# Changing a two-helix minibinder against a Roadblock/LAMTOR2 domain

The starting design is a 69-residue minibinder that lays two helices against a Roadblock/LAMTOR2 domain-containing protein from Burkholderiales. None of these binders has been made or assayed: all structures and outcomes are computed.

Target sequence: MTPIEALSAAQSSQARSVLRALRGDHHAIEACALMTSDGRVVASVLGPDIDPDRFGAMCAALLALGGRAAREAQRGELQQLILEGQAGPVLLTRTGEHGVLAVAASPECPLGRLLIGARTAALAMAGLMGGPTGGAR

Starting binder: SKAELESILKYQKKIFKKSVKEFKKVKKEVEEKGEDASEKERKKLRSDLDFVIFSMVAIPALKKLVADA

Here is the predicted structure of the unmutated complex.
Amino acid sequence: MTPIEALSAAQSSQARSVLRALRGDHHAIEACALMTSDGRVVASVLGPDIDPDRFGAMCAALLALGGRAAREAQRGELQQLILEGQAGPVLLTRTGEHGVLAVAASPECPLGRLLIGARTAALAMAGLMGGPTGGAR
Amino acid sequence: SKAELESILKYQKKIFKKSVKEFKKVKKEVEEKGEDASEKERKKLRSDLDFVIFSMVAIPALKKLVADA
């Protein structure tokens, strides 16, 4: 099973287009990134003050620890993680088997709208990972 | 899976090592400037330190997850 880190140039362009569309459809979305499950950012719309390597590594670590916490609480597999800060939420969700989508939004963004937009983008990204460069599956 | 957790740990360690080097470099630059360091430079130093500290907590926790997997 090939992680999204092996995306072709066309698939990388498509991933960036999905991220830009997510921001275009939702004014309150301030940043977003697609990364591998181990935290390697492969496409992003991040501001200049966010280091993608560090952001990716932090997201992967949080999801791994959150996954263990969900299992300990007998909630099964972690589906998503929401970090609600004073400057708005960051949503982390899986795309396919090996991808992670991160979306940061302003505090006025209704959480339900964020969840719907992120789910739509995550499904689009999972489709990209299922192509020929994403492995034989 | 254990393999996925091992990959997460490996990448965290890689970025931690790079960040320690960057932190030390920025710290020296800010110390050399003293009062003349800009707010942007001071914010960068705080951000570098925050990530280093995050990694110092996260890496042992990730090692535990790998060991338990």

Binder helix 1 runs from the target's Ser37–Arg40 loop onto a target helix, where binder Tyr11, Gln12 and Ile15 gather around target Ala57. Binder helix 2 follows that same target helix, with a largely hydrophobic stretch between salt bridges to target Arg54 and Arg68.

Each mutant is built on the baseline, the best design so far, and compared with it. All changes are in the binder.

## Along the target helix

The first mutant changes glutamate 22 to tyrosine and leucine 65 to methionine. Glu22 only grazes target Arg54, while binder Leu65 rests on target Ala64, Leu65 and Arg68. Following these changes, the binder is predicted to bind less tightly. Tyr22 finds no steady partner. Met65 keeps the leucine's contacts, but binder Ala61 and Leu62 lose theirs, so the longer side chain may unsettle the nearby packing.

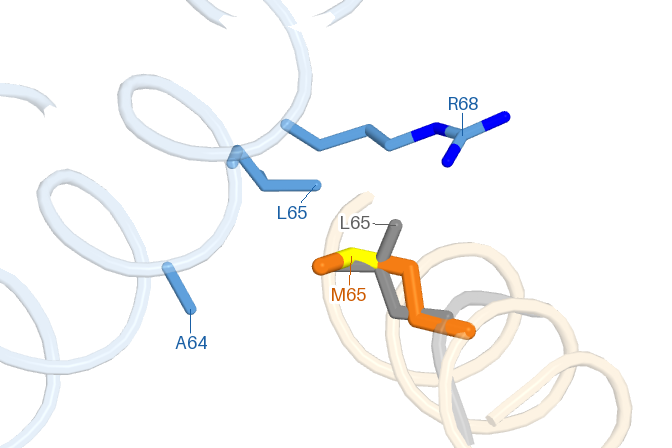
Leucine 65 to methionine, with the old side chain gray, the new one orange, and target Ala64, Leu65 and Arg68 blue. Throughout, dashed lines are the polar contacts of just the one model drawn; some don't hold up in repeat predictions, and the text doesn't count them.

Next come glutamine 12 to histidine and alanine 61 to glycine. Gln12 lies against target Ala57, and binder Ala61 against target Leu65. This variant should, by prediction, bind more tightly, and it becomes the baseline. His12 keeps the packing and adds a hydrogen bond to the backbone of target Ala57, while Gly61 hardly reaches the target. A rigid ring bonded to backbone is a plausible source of the gain, though the two changes are not separated.

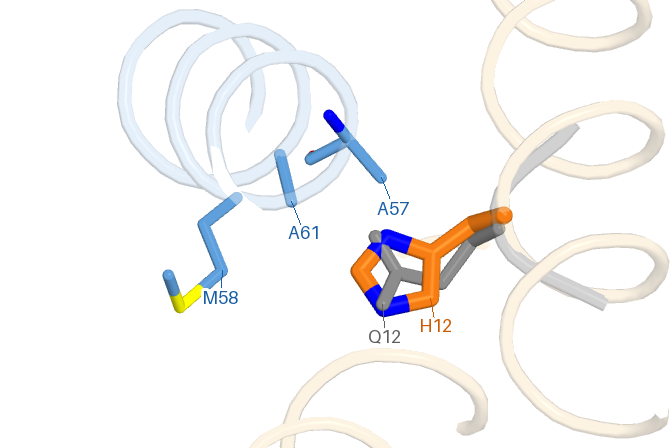
Glutamine 12 to histidine, beside target Ala57, Met58 and Ala61.

Another mutant combines glutamate 4 to lysine, serine 47 to leucine and leucine 65 to glutamate. Glu4 hydrogen-bonds to target Ser37 and pairs with target Arg94, Ser47 brushes target Arg54, and binder Leu65 covers the patch around target Ala64. With these changes, modelled binding appears diminished. Lys4 bonds instead to the backbone of target Glu97, and Leu47 makes little contact. Glu65 forms salt bridges with target Arg68 and Arg71 but leaves target Ala64 and Leu65. The new polar contacts probably fail to repay what is lost.

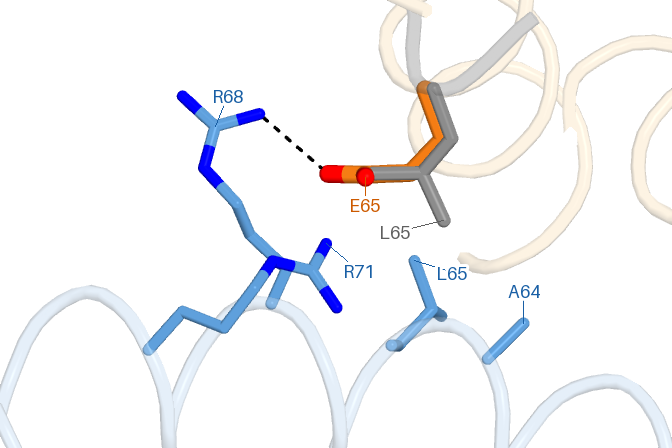
Leucine 65 to glutamate, with target Ala64, Leu65, Arg68 and Arg71.

Isoleucine 15 to tyrosine is paired with glycine 61 to arginine. Ile15 sits across target Asp53, Arg54 and Ala57, and Gly61 skims target Leu65. The computed binding call is a large loss. Tyr15 hydrogen-bonds to target Asp53 but gives up the other partners, and binder Lys18 loses its salt bridge to that aspartate. Arg61 adds almost no contact. The aromatic ring may be too bulky for the isoleucine's place.

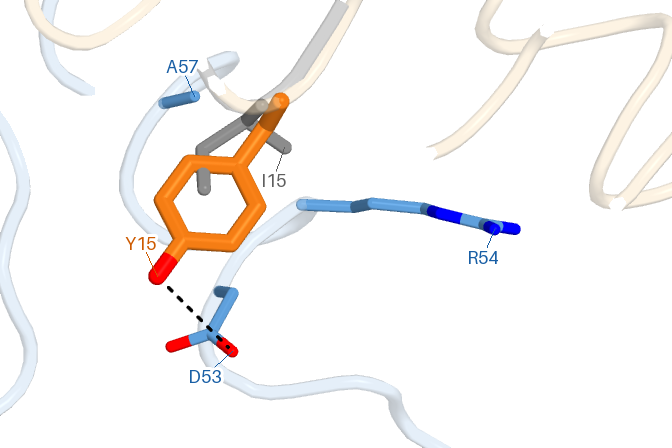
Isoleucine 15 to tyrosine, against target Asp53, Arg54 and Ala57.

## The target loop and the surroundings of target Arg54

The next changes are tyrosine 11 to phenylalanine and serine 19 to threonine. Tyr11 lies over target Gly39, Arg40 and Ala57, and Ser19 hydrogen-bonds to target Arg54. Following both changes, the binder is expected to hold about as tightly as the baseline, which stays. Phe11 keeps the same partners, suggesting that the hydroxyl is dispensable. Thr19 leans on target Arg54, and binder Ser47 takes over the hydrogen bonding.

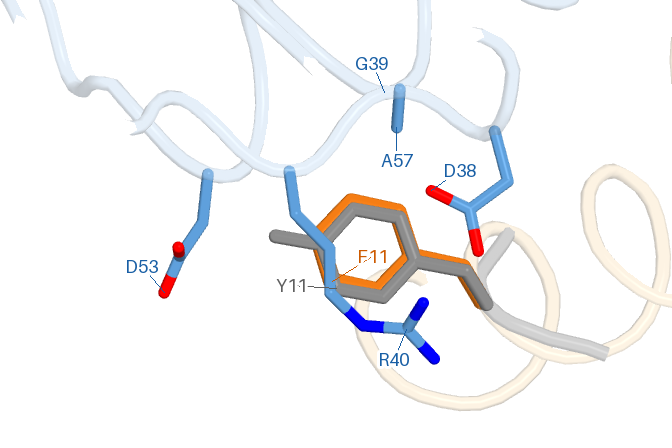
Tyrosine 11 to phenylalanine, among target Asp38, Gly39, Arg40, Asp53 and Ala57.

Tyrosine 11 to phenylalanine returns with isoleucine 15 to histidine and phenylalanine 54 to leucine. Tyr11 and Ile15 flank target Ala57, and in the baseline Phe54 covers target Met58, Ala61 and Leu62. This variant is predicted to bind far less tightly. No reliable bound arrangement emerges, so there are no new contacts to read. Since Phe11 is tolerated in the previous mutant, suspicion falls on polar His15, smaller Leu54, or both.

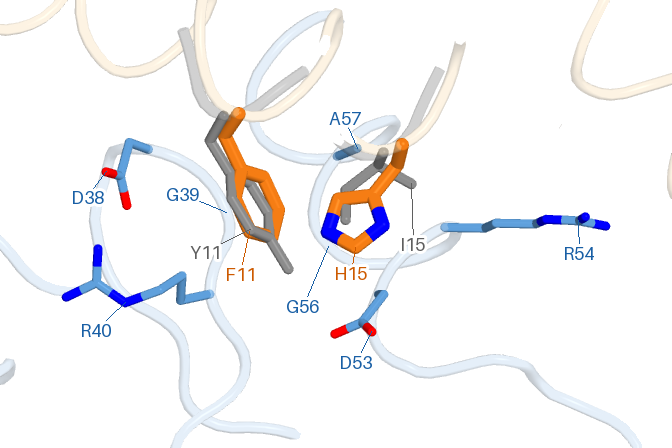
Tyrosine 11 to phenylalanine and isoleucine 15 to histidine, near target Asp38 to Arg40, Asp53, Arg54 and Ala57.

Glutamate 4 to asparagine comes with lysine 44 to arginine and aspartate 48 to tyrosine. Glu4 holds target Ser37 and Arg94. Lys44 sits near the like charge of target Arg54, with which Asp48 forms a salt bridge. In the presence of these changes, predicted binding appears essentially unaffected, and they are not kept. Asn4 still bonds to target Ser37, Arg44 has no steady contact, and Tyr48 both packs and hydrogen-bonds with target Arg54. That arginine also trades binder Ser19 for Ser47. Neutral contacts may thus offset the lost salt bridges.

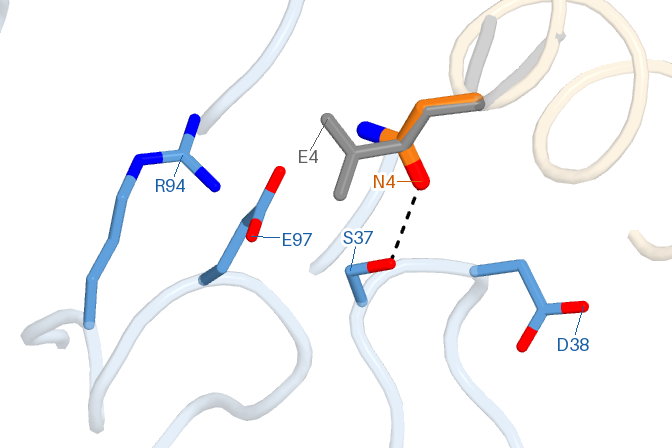
Glutamate 4 to asparagine, with target Ser37, Asp38, Arg94 and Glu97.

The next mutant carries tyrosine 11 to asparagine, phenylalanine 51 to leucine and leucine 65 to glutamine. The old residues cover, respectively, the target loop, target Arg54 and Met58, and the patch around target Ala64. The predicted call is a large loss of binding. Asn11 and Gln65 bond to the backbone of target Asp38 and Ala64, respectively, but shed packing. Leu51 keeps its partners with a smaller side chain, and binder Lys18 and Ser19 lose their polar contacts. Less buried hydrophobic surface across several sites is the likely cost.

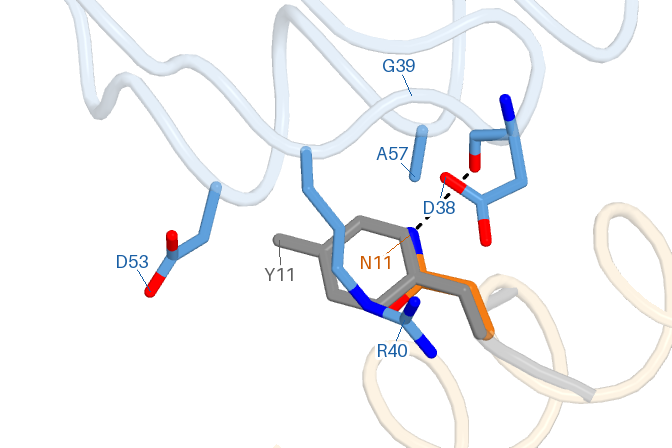
Tyrosine 11 to asparagine, beside target Asp38, Gly39, Arg40, Asp53 and Ala57.

## The alanine-rich face and its edges

Histidine 12 to phenylalanine joins isoleucine 15 to aspartate and phenylalanine 54 to methionine. His12 and Ile15 both meet target Ala57, while Phe54 lies around target Met58. Following these changes, the binder is expected to bind far less tightly, and it cannot be placed with confidence. Chemistry suggests possible reasons: a phenylalanine side chain cannot make the histidine's hydrogen bond, and Asp15 would put a negative charge beside target Asp53.

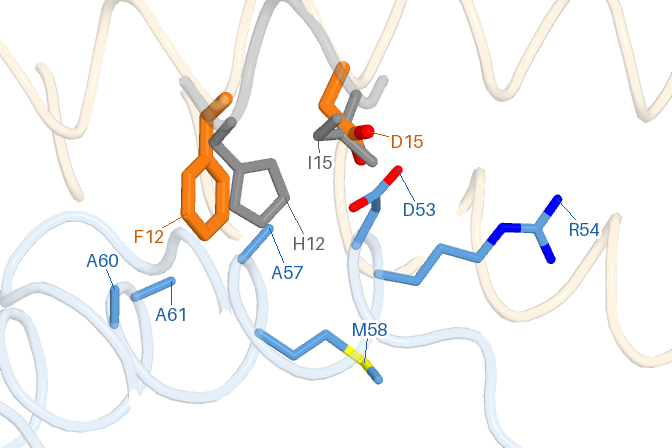
Histidine 12 to phenylalanine and isoleucine 15 to aspartate, laid onto the baseline pose near target Asp53, Arg54, Ala57, Met58, Ala60 and Ala61.

On helix 2, alanine 58 to lysine accompanies leucine 62 to methionine and leucine 65 to phenylalanine. Binder Ala58 lightly touches target Ala61 and Leu65, binder Leu62 rests on target Ala61, and binder Leu65 covers the patch around target Ala64. This variant should, as modelled, bind much less tightly. It has no trustworthy pose, so crowding by the lysine and the new ring remains a guess.

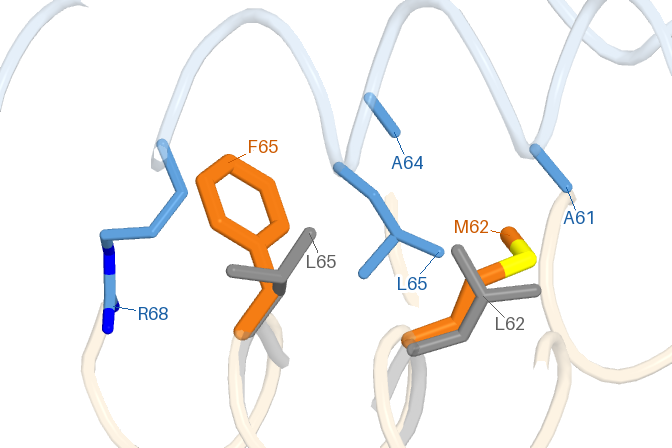
Leucine 65 to phenylalanine and leucine 62 to methionine, laid onto the baseline pose with target Ala61, Ala64, Leu65 and Arg68.

Another helix 2 mutant has aspartate 48 to glycine, phenylalanine 54 to methionine and leucine 62 to valine. Asp48 pairs with target Arg54, Phe54 spans target Met58, Ala61 and Leu62, and binder Leu62 meets target Ala61. With these changes, computed binding appears greatly diminished. The salt bridge disappears and Met54 merely grazes target Met58, although Val62 keeps its contact and binder His12 now reaches that methionine. Losing the broad ring may matter, as may putting a flexible glycine in the helix.

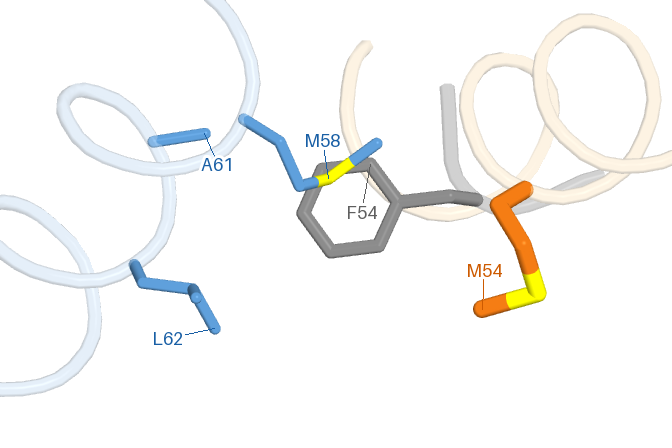
Phenylalanine 54 to methionine, over target Met58, Ala61 and Leu62.

Serine 7 to alanine is tried with lysine 64 to glutamine. Ser7 touches and hydrogen-bonds to target Asp38, whereas Lys64 has no lasting target contact. The computed binding call is no real change, and the baseline stands. Ala7 retains the packing and Gln64 remains out of contact, so the serine's hydrogen bond seems to contribute little.

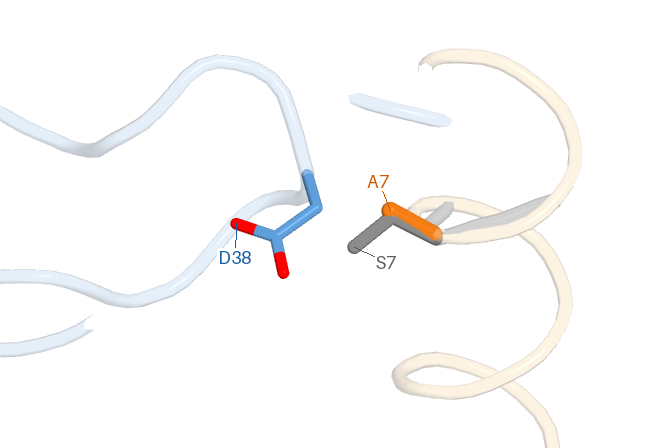
Serine 7 to alanine, next to target Asp38.

Next are lysine 18 to glutamine, glutamate 22 to glutamine and leucine 65 to phenylalanine. Lys18 pairs with target Asp53, Glu22 skims target Arg54, and binder Leu65 sits on target Ala64, Leu65 and Arg68. Following these changes, binding is predicted to be far weaker. Neither glutamine engages the target. Phe65 keeps the leucine's partners, but binder Phe54 loses target Leu62 and binder Leu62 loses target Ala61. As with methionine, a different shape at position 65 may disturb its neighbours.

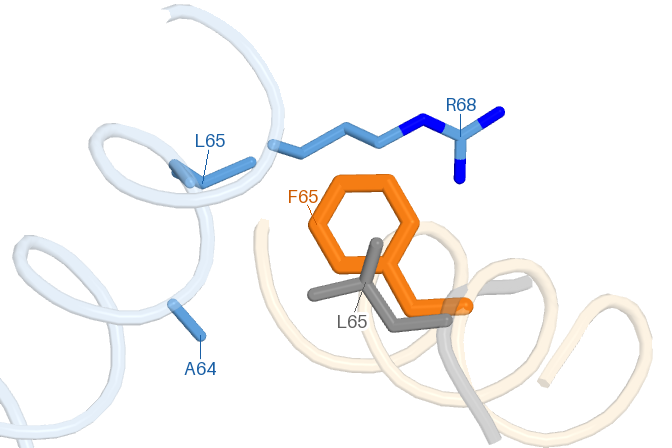
Leucine 65 to phenylalanine, against target Ala64, Leu65 and Arg68.

Histidine 12 to leucine comes with phenylalanine 54 to valine and aspartate 68 to glutamate. His12 bonds to target Ala57, Phe54 spans target Met58, Ala61 and Leu62, and Asp68 pairs with target Arg68. This variant is expected to bind far less tightly than the baseline. Glu68 preserves the salt bridge, but Leu12 makes only glancing contacts and Val54 reaches only target Met58. The loss probably arises at these central positions, where hydrophobicity alone seems insufficient.

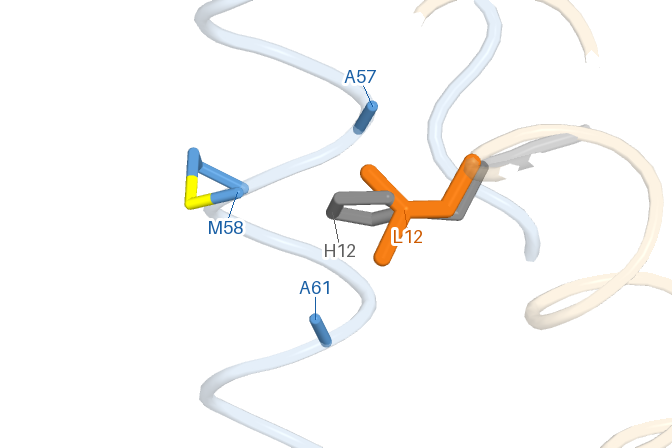
Histidine 12 to leucine, with target Ala57, Met58 and Ala61.

## Binder helix 1 and its neighbours on helix 2

Tyrosine 11 to asparagine now accompanies isoleucine 15 to valine and arginine 42 to glutamine. Tyr11 covers the target loop, Ile15 meets target Asp53, Arg54 and Ala57, and Arg42 has no steady partner. In their presence, modelled binding appears about the same, and the changes are not kept. Asn11 again bonds to the backbone of target Asp38, Val15 retains the isoleucine's contacts, and Gln42 stays free. The earlier loss involving Asn11 therefore more likely reflects Leu51, Gln65 or the combination.

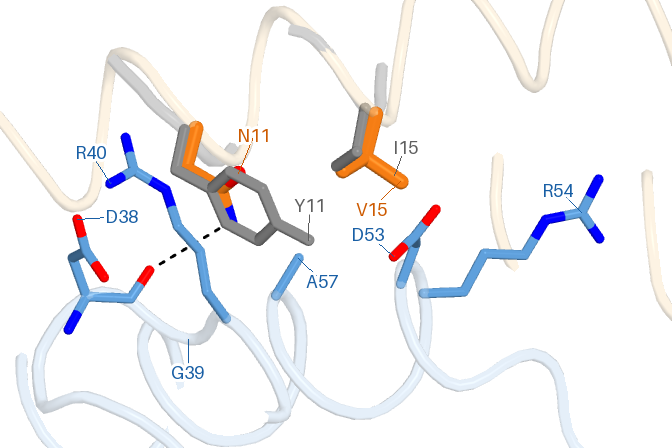
Tyrosine 11 to asparagine and isoleucine 15 to valine, among target Asp38 to Arg40, Asp53, Arg54 and Ala57.

Another mutant combines glutamate 4 to arginine, serine 47 to lysine and phenylalanine 51 to leucine. Glu4 engages target Ser37 and Arg94, Ser47 brushes target Arg54, and Phe51 lies on target Arg54 and Met58. The predicted binding call is a large loss, with no dependable pose. New positive charges near target arginines could be repelled, and the missing ring could add to the cost.

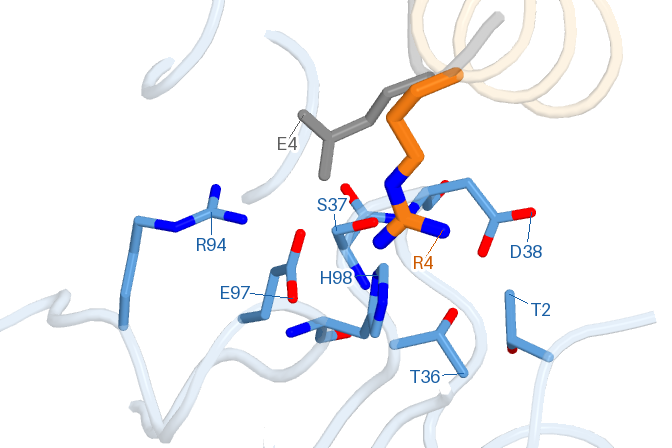
Glutamate 4 to arginine, laid onto the baseline pose near target residues including Ser37, Asp38, Arg94 and Glu97.

Leucine 5 to tyrosine joins tyrosine 11 to phenylalanine and isoleucine 15 to valine. Leu5 scarcely reaches target Ala64, while Tyr11 and Ile15 flank target Ala57. Following these changes, the binder is predicted to bind more tightly, and it becomes the baseline. Tyr5 settles on target Ala64, Phe11 adds target Asp53 to its partners, and Val15 keeps the existing contacts, although binder Lys18 loses its salt bridge. Phe11 and Val15 each occur in earlier neutral mutants, so the gain could come from Tyr5's longer reach or from the changes fitting together.

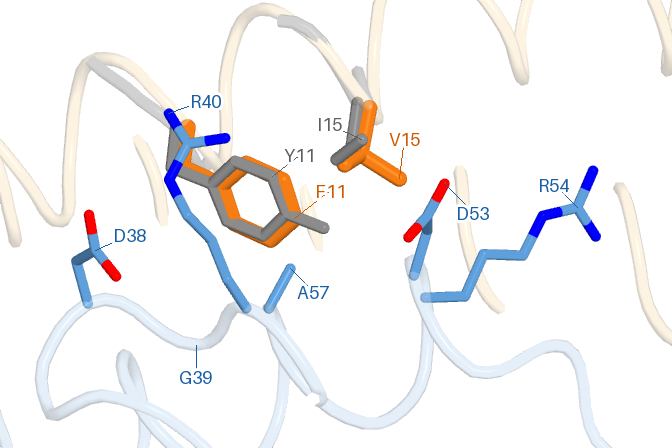
Tyrosine 11 to phenylalanine and isoleucine 15 to valine, with target Asp38 to Arg40, Asp53, Arg54 and Ala57.

Glutamate 4 to glutamine is paired with phenylalanine 51 to threonine. Glu4 still holds target Ser37 and Arg94, and Phe51 covers target Arg54 and Met58. This variant should, by prediction, bind far less tightly. Gln4 keeps the hydrogen bond without the salt bridge, and Thr51 touches the same residues as the ring. Because Asn4 loses that bridge in a neutral mutant, the much smaller surface of Thr51 is the likelier cause, though it is not isolated.

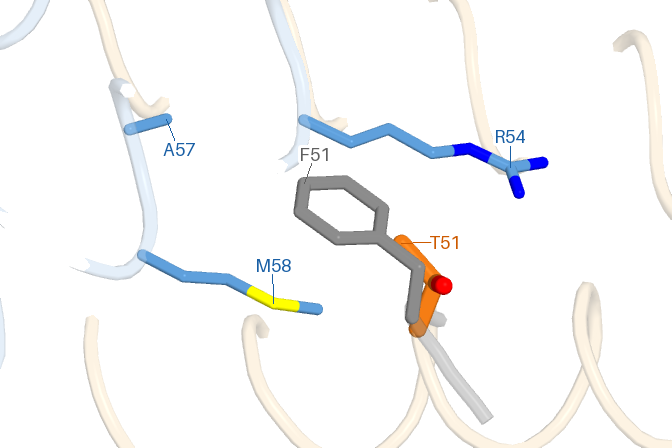
Phenylalanine 51 to threonine, beside target Arg54, Ala57 and Met58.

Glutamate 4 to arginine is also tried with leucine 62 to glutamate. Glu4 contacts target Ser37 and Arg94, and binder Leu62 rests on target Ala61. With these changes, computed binding appears sharply diminished. Arg4 only brushes target Ser37, binder Ser7 loses its packing on target Asp38, and His12 loses its bond to the target backbone. Glu62 stays against target Ala61. Both charge reversal near target Arg94 and a carboxylate on a nonpolar surface are plausible penalties.

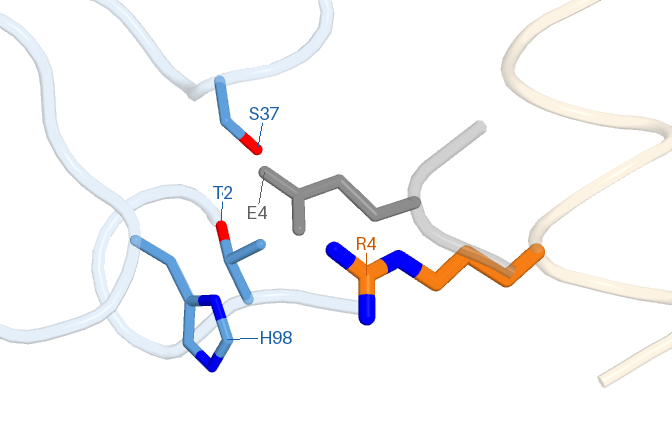
Glutamate 4 to arginine, with the old binder laid onto the new pose, near target Thr2, Ser37 and His98.

## The whole interface

The best design overall carries leucine 5 to tyrosine, tyrosine 11 to phenylalanine, glutamine 12 to histidine, isoleucine 15 to valine and alanine 61 to glycine. It is predicted to bind more tightly than the start, with a confidently modelled interface.

Final binder: SKAEYESILKFHKKVFKKSVKEFKKVKKEVEEKGEDASEKERKKLRSDLDFVIFSMVAIPGLKKLVADA

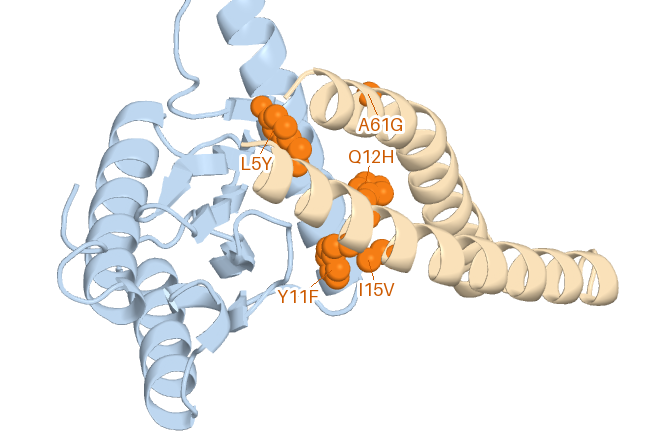
The final complex, with the target pale blue, the binder pale orange and the side chains that differ from the start as orange spheres.

The predictions favor close packing along the target helix from Ala57 to Leu65, although every mutant carries several changes and single-position preferences are inferred. On binder helix 1, they favor histidine at 12 for its bond to the target backbone, valine or isoleucine at 15, and tyrosine at 5 together with phenylalanine at the fairly tolerant position 11. On helix 2, they favor keeping phenylalanine at 51 and 54 and leucine at 62 and 65.

Around this core, acidic binder residues at 4, 48 and 68 complement the target's arginines, though neutral hydrogen-bonding residues can stand in at 4 and 48. The polar contacts of binder Ser7 and Lys18 appear dispensable. The predictions disfavor a positive charge at binder position 4, rings or an acid at 15, purely hydrophobic replacements at 12, smaller side chains at 51 or 54, an acid at 62, and polar or bulkier substitutes at 65.